Minibinder mutations against a fascin domain-containing protein

The target was a fascin domain-containing protein from leotiomyceta.

Target sequence: MFHSRVEPQPSQYSDSSTVSPVTTPPETEAGNFPDDQDPLRDDGPSLHLVPWPGSTFIIRSVSCGRVLTLINGQITLTEQGSRGSFYWVCVEAKGWLGFRNTVSGKFLGHNDKGMLRCSVDRHQGWENFCFRMRPEGGCVLLMTHWDRLWHVGFKKEDGKEKLAKIGDGASDGIVWEFIKV

Starting binder sequence: MLSEDEIEAIVAEELAEFVALNPGLGPRDEAIYRSMFRQVARYYQSQGEATPEEMRERIRRFYRAMAQ

Modelled complex:
């Protein structure tokens, strides 16, 4: 029998149900903060949003503030306001999180080289995610690789940095925050 | 085919309808949905030429699915 995919890991989504503070209903207090004009900006002390099934999220890199975006058929990080699509519906199947792009309807996953893509209609092995909260804040996104969990991070391909599952070396994984919409 | 101005007008019209259906939305949520509607419009436009009414219907389909 041939195994062409990493076996899904049942019940491996984070058991953290910590939810970032809700959006700011009282807009009247925002007059002194010039950097609060972007709805993606959430730099308060409770910026430890984790994803949960049934909600839609913006997935933002903590280190650079750019967001996970589907643009021109490619997965990349862009500034908010670029032309791509950066809203992701979190779902769950067989204990794994998945992220479906709101515009394309396709699932975030990886190809046979581990490079991130968003091109399939099903949430299966290569579209399985879980996360791990960091004590310092934010979380790492993890994808299955055989019996291991590999971080989402950057990998050079032809001299260009591209998003990929990159191994279990935590220092190279992207730290993410999830902004509920 | 549709200009950026036409797309913005369609998005504004459809957002006004969505806001009317959801009167509890705050300004942040409204800005987020405006951004989503723009993304839907630009994606659909990139798939081929669309009439204004086809574009309106695509945006309506999107937000009706979210109302569930």
């Amino acid at each position: 029998m041939f195994h062409s995919r990493v076996e899904p890991q049942p019940s491996q989504y984070s058991d953290s149900s910590t939810v970032s503070p809700v959006t700011t209903p009282p807009e009247t207090e925002a007059g002194n903060f010039p950097d609060d004009q972007d709805p993606l900006r959430d730099d308060g002390p409770s910026l430890h949003l984790v994803p949960w099934p049934g909600s839609t999220f913006i997935i933002r890199s903590v280190s650079c503030g750019r967001v996970l975006t589907l643009i021109n058929g490619q997965i990349t990080l862009t500034e908010q306001g670029s032309r791509g699509s950066f809203y992701w519906v979190c779902v769950e199947a067989k204990g794994w999180l998945g992220f479906r792009n709101t515009v394309s309807g396709k699932f975030l996953g990886h190809n046979d080289k581990g490079m991130l893509r968003c091109s399939v209609d099903r949430h299966q092995g290569w579209e399985n995610f879980c996360f791990r909260m960091r004590p310092e804040g934010g979380c790492v996104l993890l994808m299955t690789h055989w019996d291991r969990l590999w971080h989402v991070g950057f990998k050079k391909e032809d001299g260009k940095e591209k998003l990929a599952k990159i191994g279990d070396g935590a220092s190279d994984g992207i730290v993410w925050e999830f902004i509920k919409v | 085919m549709l200009s950026e101005d036409e797309i913005e007008a369609i998005v504004a019209e459809e957002l006004a309808e969505f806001v009317a259906l959801n009167p509890g939305l705050g300004p942040r949520d409204e800005a987020i949905y405006r951004s989503m509607f723009r993304q839907v419009a630009r994606y659909y436009q990139s798939q081929g030429e669309a009439t204004p009414e086809e574009m309106r219907e695509r945006i309506r389909r999107f937000y009706r699915a979210m109302a569930q």

All structures and effects described here were predicted rather than measured, and real binding may differ.

The first variant was Arg42→Asp + Tyr43→Ala, both in binder helix 2. Arg42 had rested against the like-charged target Arg83, and Tyr43 against target Val103 and Ser104. Predicted binding was about unchanged, and the starting sequence remained the working design. In a shifted pose, Asp42 formed a salt bridge with Arg83, while Ala43 only grazed Val103. Binder Arg38 also came near Arg83, and binder Gln39 lost its hydrogen bond to target Ser85. The better charge pairing may have offset the lost contacts.

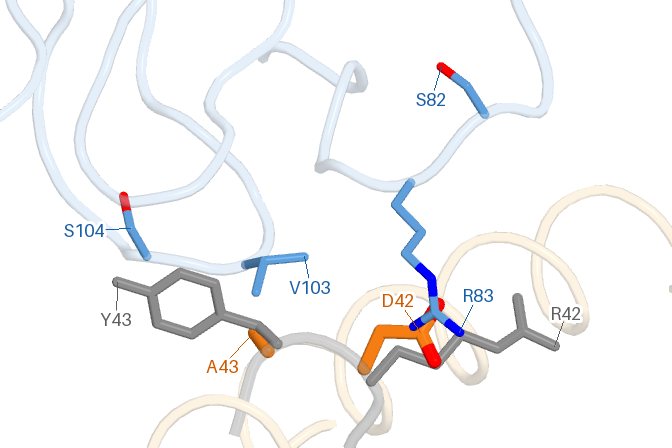
Arg42→Asp + Tyr43→Ala near target Arg83, Val103 and Ser104, with old side chains in gray, new ones in orange and target residues in blue. Only one of the repeated predictions is pictured each time, with dashes for its possible hydrogen bonds; the discussion ignores those that don't recur across predictions.

Asp29→Lys reversed the charge of a helix 2 residue that had no stable contact with the target. It was predicted to strengthen binding and entered the working design. The pose shifted, with Lys29 hydrogen bonding to the backbones of target Pro39 and Val181 and lying against Arg41 and Asp42. Its long side chain and amine can reach and donate to backbone carbonyls, and probably suited this acidic loop better than a carboxylate.

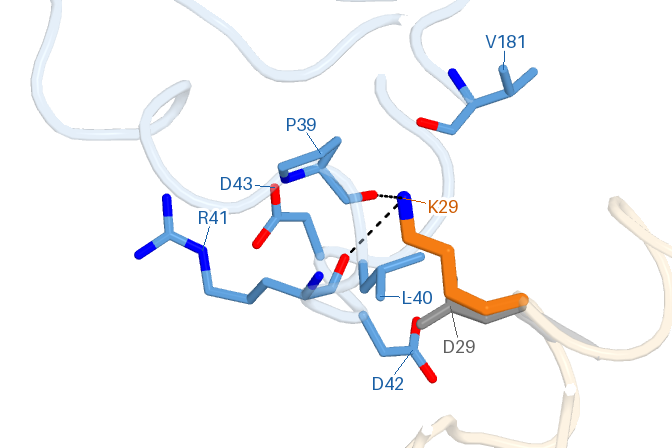
Asp29→Lys near target Pro39, Arg41, Asp42 and Val181, with the old binder overlaid on the new pose.

Met66→Glu altered a helix 3 residue with no consistent target contact. The variant scored far below the working design and was dropped. It could not be placed reliably on the target. The contacts did not explain this, though replacing a hydrophobic side chain with a charged one may have disturbed the binder's own packing.

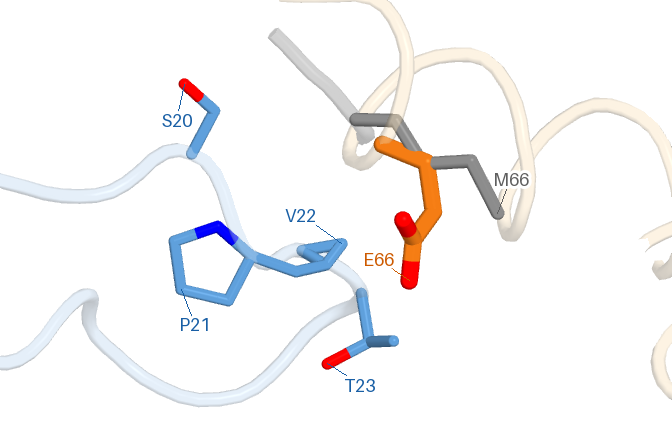
Met66→Glu overlaid on the earlier pose, with target Ser20, Pro21, Val22 and Thr23.

Lys29→His replaced the lysine that bonded to the backbones of target Pro39 and Val181. Predicted binding was much weaker, so Lys29 stayed. No dependable binding pose emerged. Histidine is shorter and mostly neutral, and probably could not reproduce the lysine's reach or charge.

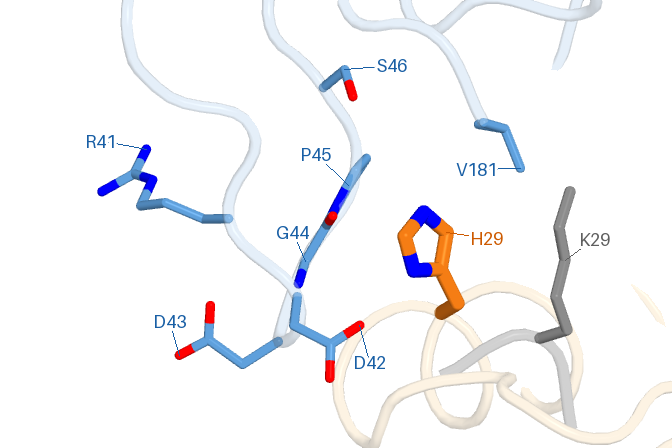
Lys29→His with target Arg41, Asp42 and Val181.

Tyr43→Ile exchanged the helix 2 ring that lay against target Val103 and Ser104 for a branched aliphatic group. This was predicted to be highly damaging and was not kept. The binder's position became uncertain. Since alanine had been tolerated here alongside Asp42, losing the ring may not have been the whole cause; isoleucine's β-branch may also have fitted poorly in the helix.

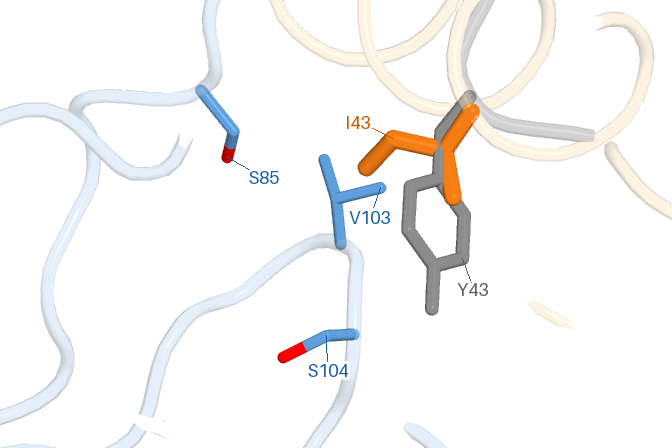
Tyr43→Ile overlaid on the earlier pose, with target Ser85, Val103 and Ser104.

In helix 3, Arg58→Tyr changed a residue that made no lasting contact with the target. Predicted binding was greatly reduced, and Arg58 was retained. The complex had no reliable arrangement. The interface offered no explanation, although the arginine may have supported the binder's fold or charge balance.

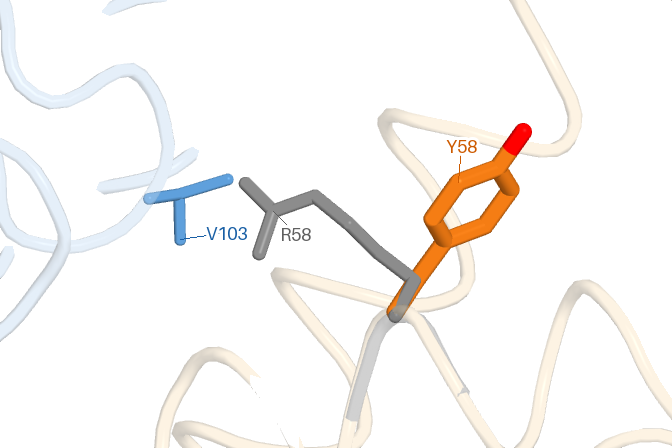
Arg58→Tyr overlaid on the earlier pose, with target Val103.

Tyr33→Phe removed the hydroxyl from a helix 2 ring that touched target Leu40. It scored above the working design and was carried forward. Phe33 kept that contact, and binder Arg28 gained a salt bridge with target Asp42. A fully nonpolar ring probably suited the leucine better and may have helped the neighboring residues settle against the loop.

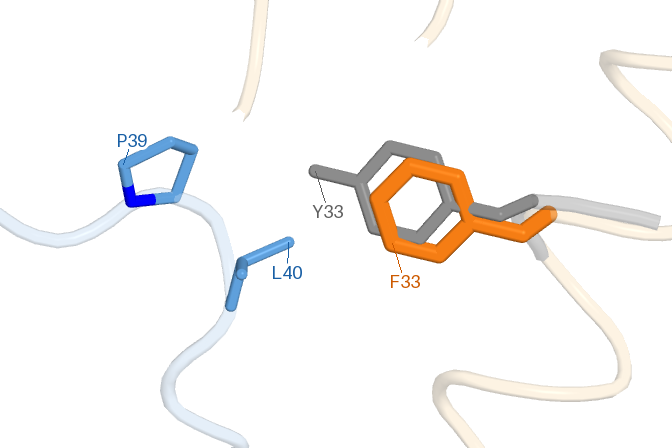
Tyr33→Phe beside target Pro39 and Leu40.

Met66→Glu was then tried in the updated design, where Met66 just brushed target Pro39. It was again predicted to weaken binding greatly and was discarded. Once more there was no trustworthy pose. So faint a contact seemed unlikely to explain the loss, which suggested a structural role for the methionine.

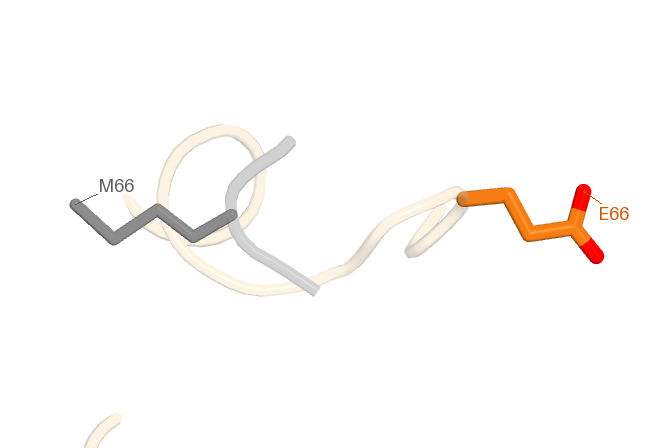
Met66→Glu overlaid on the earlier pose, with no target residue close enough to draw.

Met36→Gly + Phe62→His changed two contacts: Met36 in helix 2 had leaned on target Tyr87, and Phe62 in helix 3 on target Thr102. The pair scored far below the working design, and neither mutation was kept. The binder could not be confidently positioned. Glycine removes packing and tends to destabilize helices, while histidine is more polar than phenylalanine, so either or both could have been responsible.

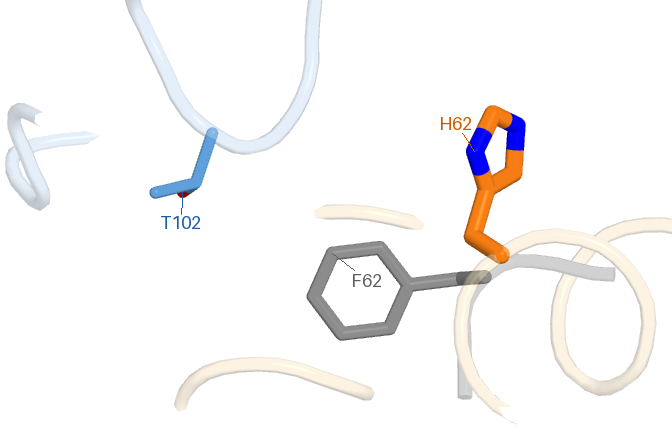
Phe62→His overlaid on the earlier pose, with target Thr102.

Phe62→Asn changed only the ring that met target Thr102. Predicted binding was much weaker, and Phe62 stayed. The pose was again uncertain. A large nonpolar side chain appeared to matter here, consistent with the histidine variant, perhaps for both target contact and packing between the binder's helices.

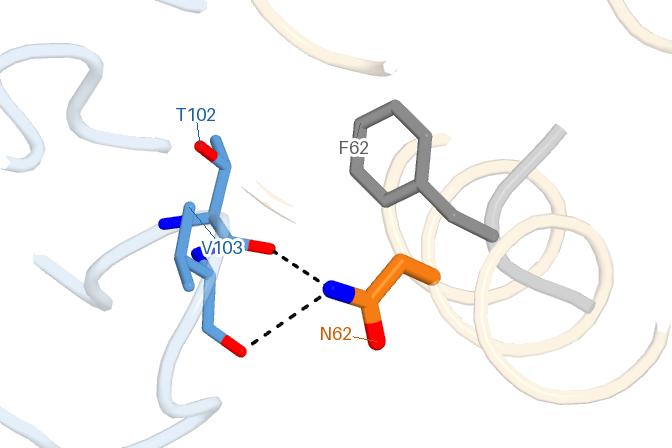
Phe62→Asn near target Thr102 and Val103.

Arg42→Asp was next made alone, at the helix 2 position that held a positive charge near target Arg83. Predicted binding was improved, and Asp42 joined the working design. This time it made only glancing contact with Arg83, and binder Arg38 again moved near that residue. Relief of repulsion at position 42 was therefore a likelier cause than a salt bridge. The result also suggested that Tyr43→Ala had masked a benefit earlier, although the surrounding sequence differed.

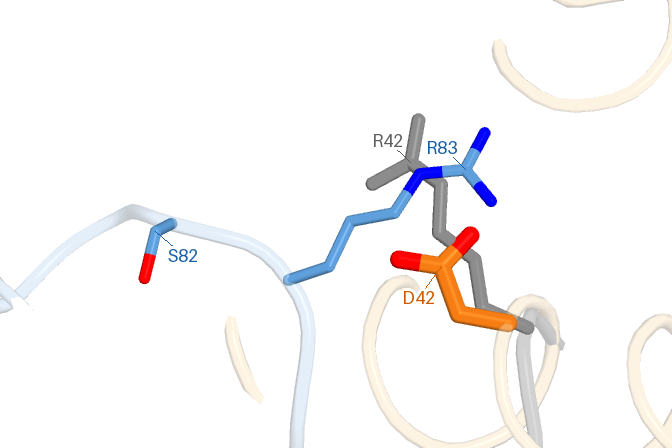
Arg42→Asp near target Ser82 and Arg83.

Gly26→Ser + Ala65→Arg changed the loop before helix 2 and a site in helix 3, neither of which had steadily touched the target. The combination was predicted to be advantageous, and both mutations were adopted. Ser26 sat against target Asp42 and hydrogen bonded to it, while Arg65 only skimmed target Thr102. The new hydrogen bond was a plausible contributor, but neither mutation was tested alone.

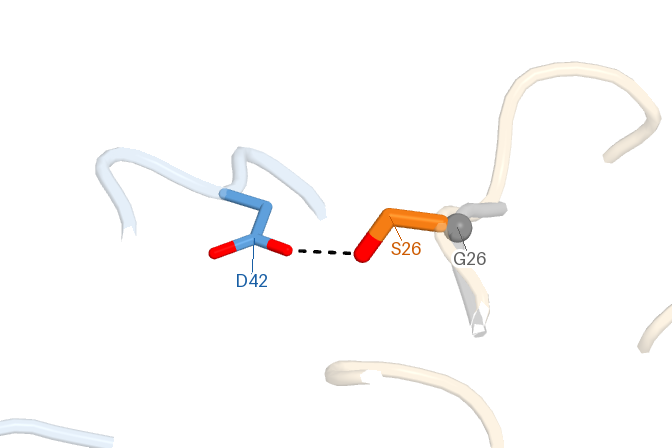
Gly26→Ser beside target Asp42.

Ser35→Met replaced a small helix 2 residue that touched target Tyr87 and hydrogen bonded to it. The mutation was predicted to weaken binding sharply and was rejected. Met35 still contacted Tyr87 but made no hydrogen bond. Binder Gln39 lost its packing and backbone hydrogen bond with target Phe86, and binder Arg28 lost its bond to the backbone of target Lys180. The bulkier side chain probably kept the helix from seating closely.

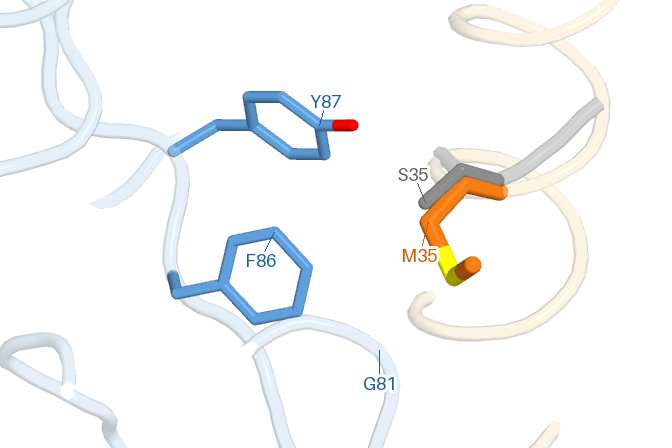
Ser35→Met near target Gly81, Phe86 and Tyr87.

Arg28→Lys kept the charge of a helix 2 residue that lay along target Asp42, Gly44 and Pro45, formed a salt bridge with Asp42 and bonded to the Lys180 backbone. Predicted binding was reduced, so Arg28 remained. Lys28 touched only target Asp43, and binder Ser26 lost its contacts with target Asp42. Charge alone was apparently insufficient; arginine's broad guanidinium group can engage several partners at once.

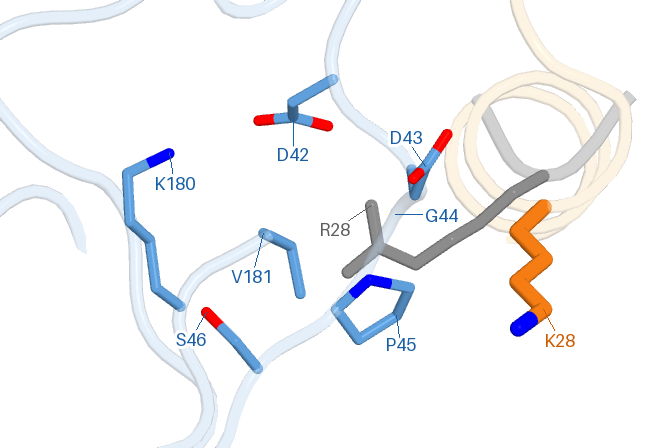
Arg28→Lys with target Asp42, Asp43, Gly44, Pro45 and Lys180.

Ile32→Val shortened a helix 2 side chain nestled against target Tyr87 and Val181. It was predicted to be tolerated, with no clear gain, and the working design kept Ile32. Val32 preserved both contacts. Binder Lys29 gained contact with target Leu40, while binder Arg28 lost its bond to the backbone of target Lys180. Either branched hydrophobic residue seemed adequate here.

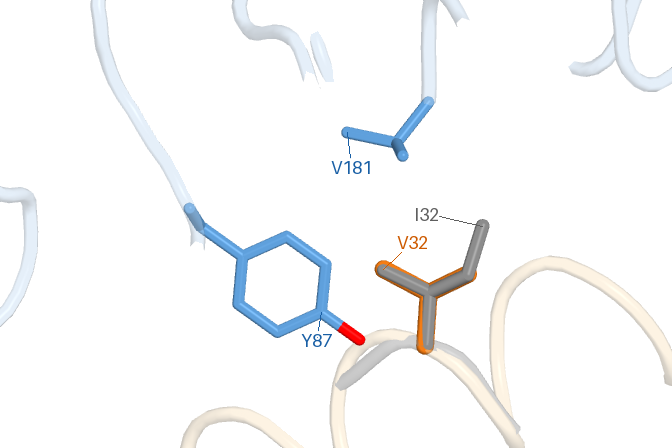
Ile32→Val beside target Tyr87 and Val181.

The best design carried Gly26→Ser + Asp29→Lys + Tyr33→Phe + Arg42→Asp + Ala65→Arg. Its predicted binding was far stronger than that of the starting binder, and its interface was modelled with confidence.

Final binder sequence: MLSEDEIEAIVAEELAEFVALNPGLSPRKEAIFRSMFRQVADYYQSQGEATPEEMRERIRRFYRRMAQ

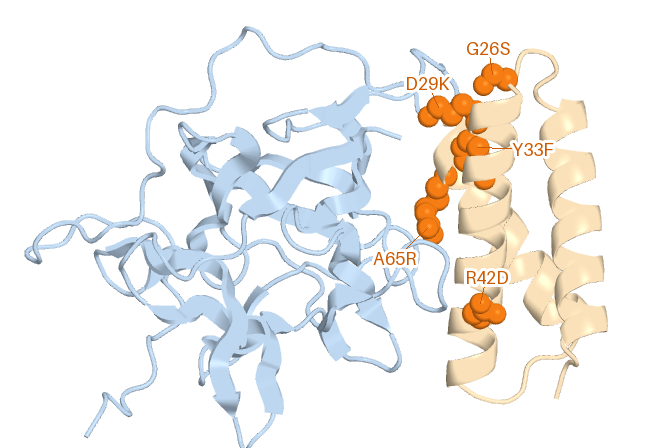
The final complex, with the target in pale blue, the binder in pale orange and the side chains that differ from the start as orange spheres.

Overall, the predictions favored an interface carried mainly by binder helix 2. Around the target's acidic Asp42 loop and its terminal Lys180 and Val181, they favored hydrogen bond donors with reach and positive charge: arginine at binder position 28 and lysine at 29. Serine at 26 added a hydrogen bond there, though its benefit was seen only together with Arg65. Target Leu40 suited nonpolar packing from binder Phe33, joined by Phe18, Asn22 and Leu25. Target Tyr87 was best met by isoleucine or valine at binder position 32 and a small hydrogen bonding serine at 35, with Met36 and Gln39 alongside. Binder Val40, Tyr43 and Phe62 covered target Thr102 to Ser104, and aspartate was preferred to arginine at binder position 42, near target Arg83.

The predictions disfavored lysine at binder position 28, histidine or aspartate at 29, a bulky methionine at 35, isoleucine at 43 and a polar replacement at 62. They also disfavored tyrosine at 58 and glutamate at 66, so residues with little or no target contact were not necessarily free to change.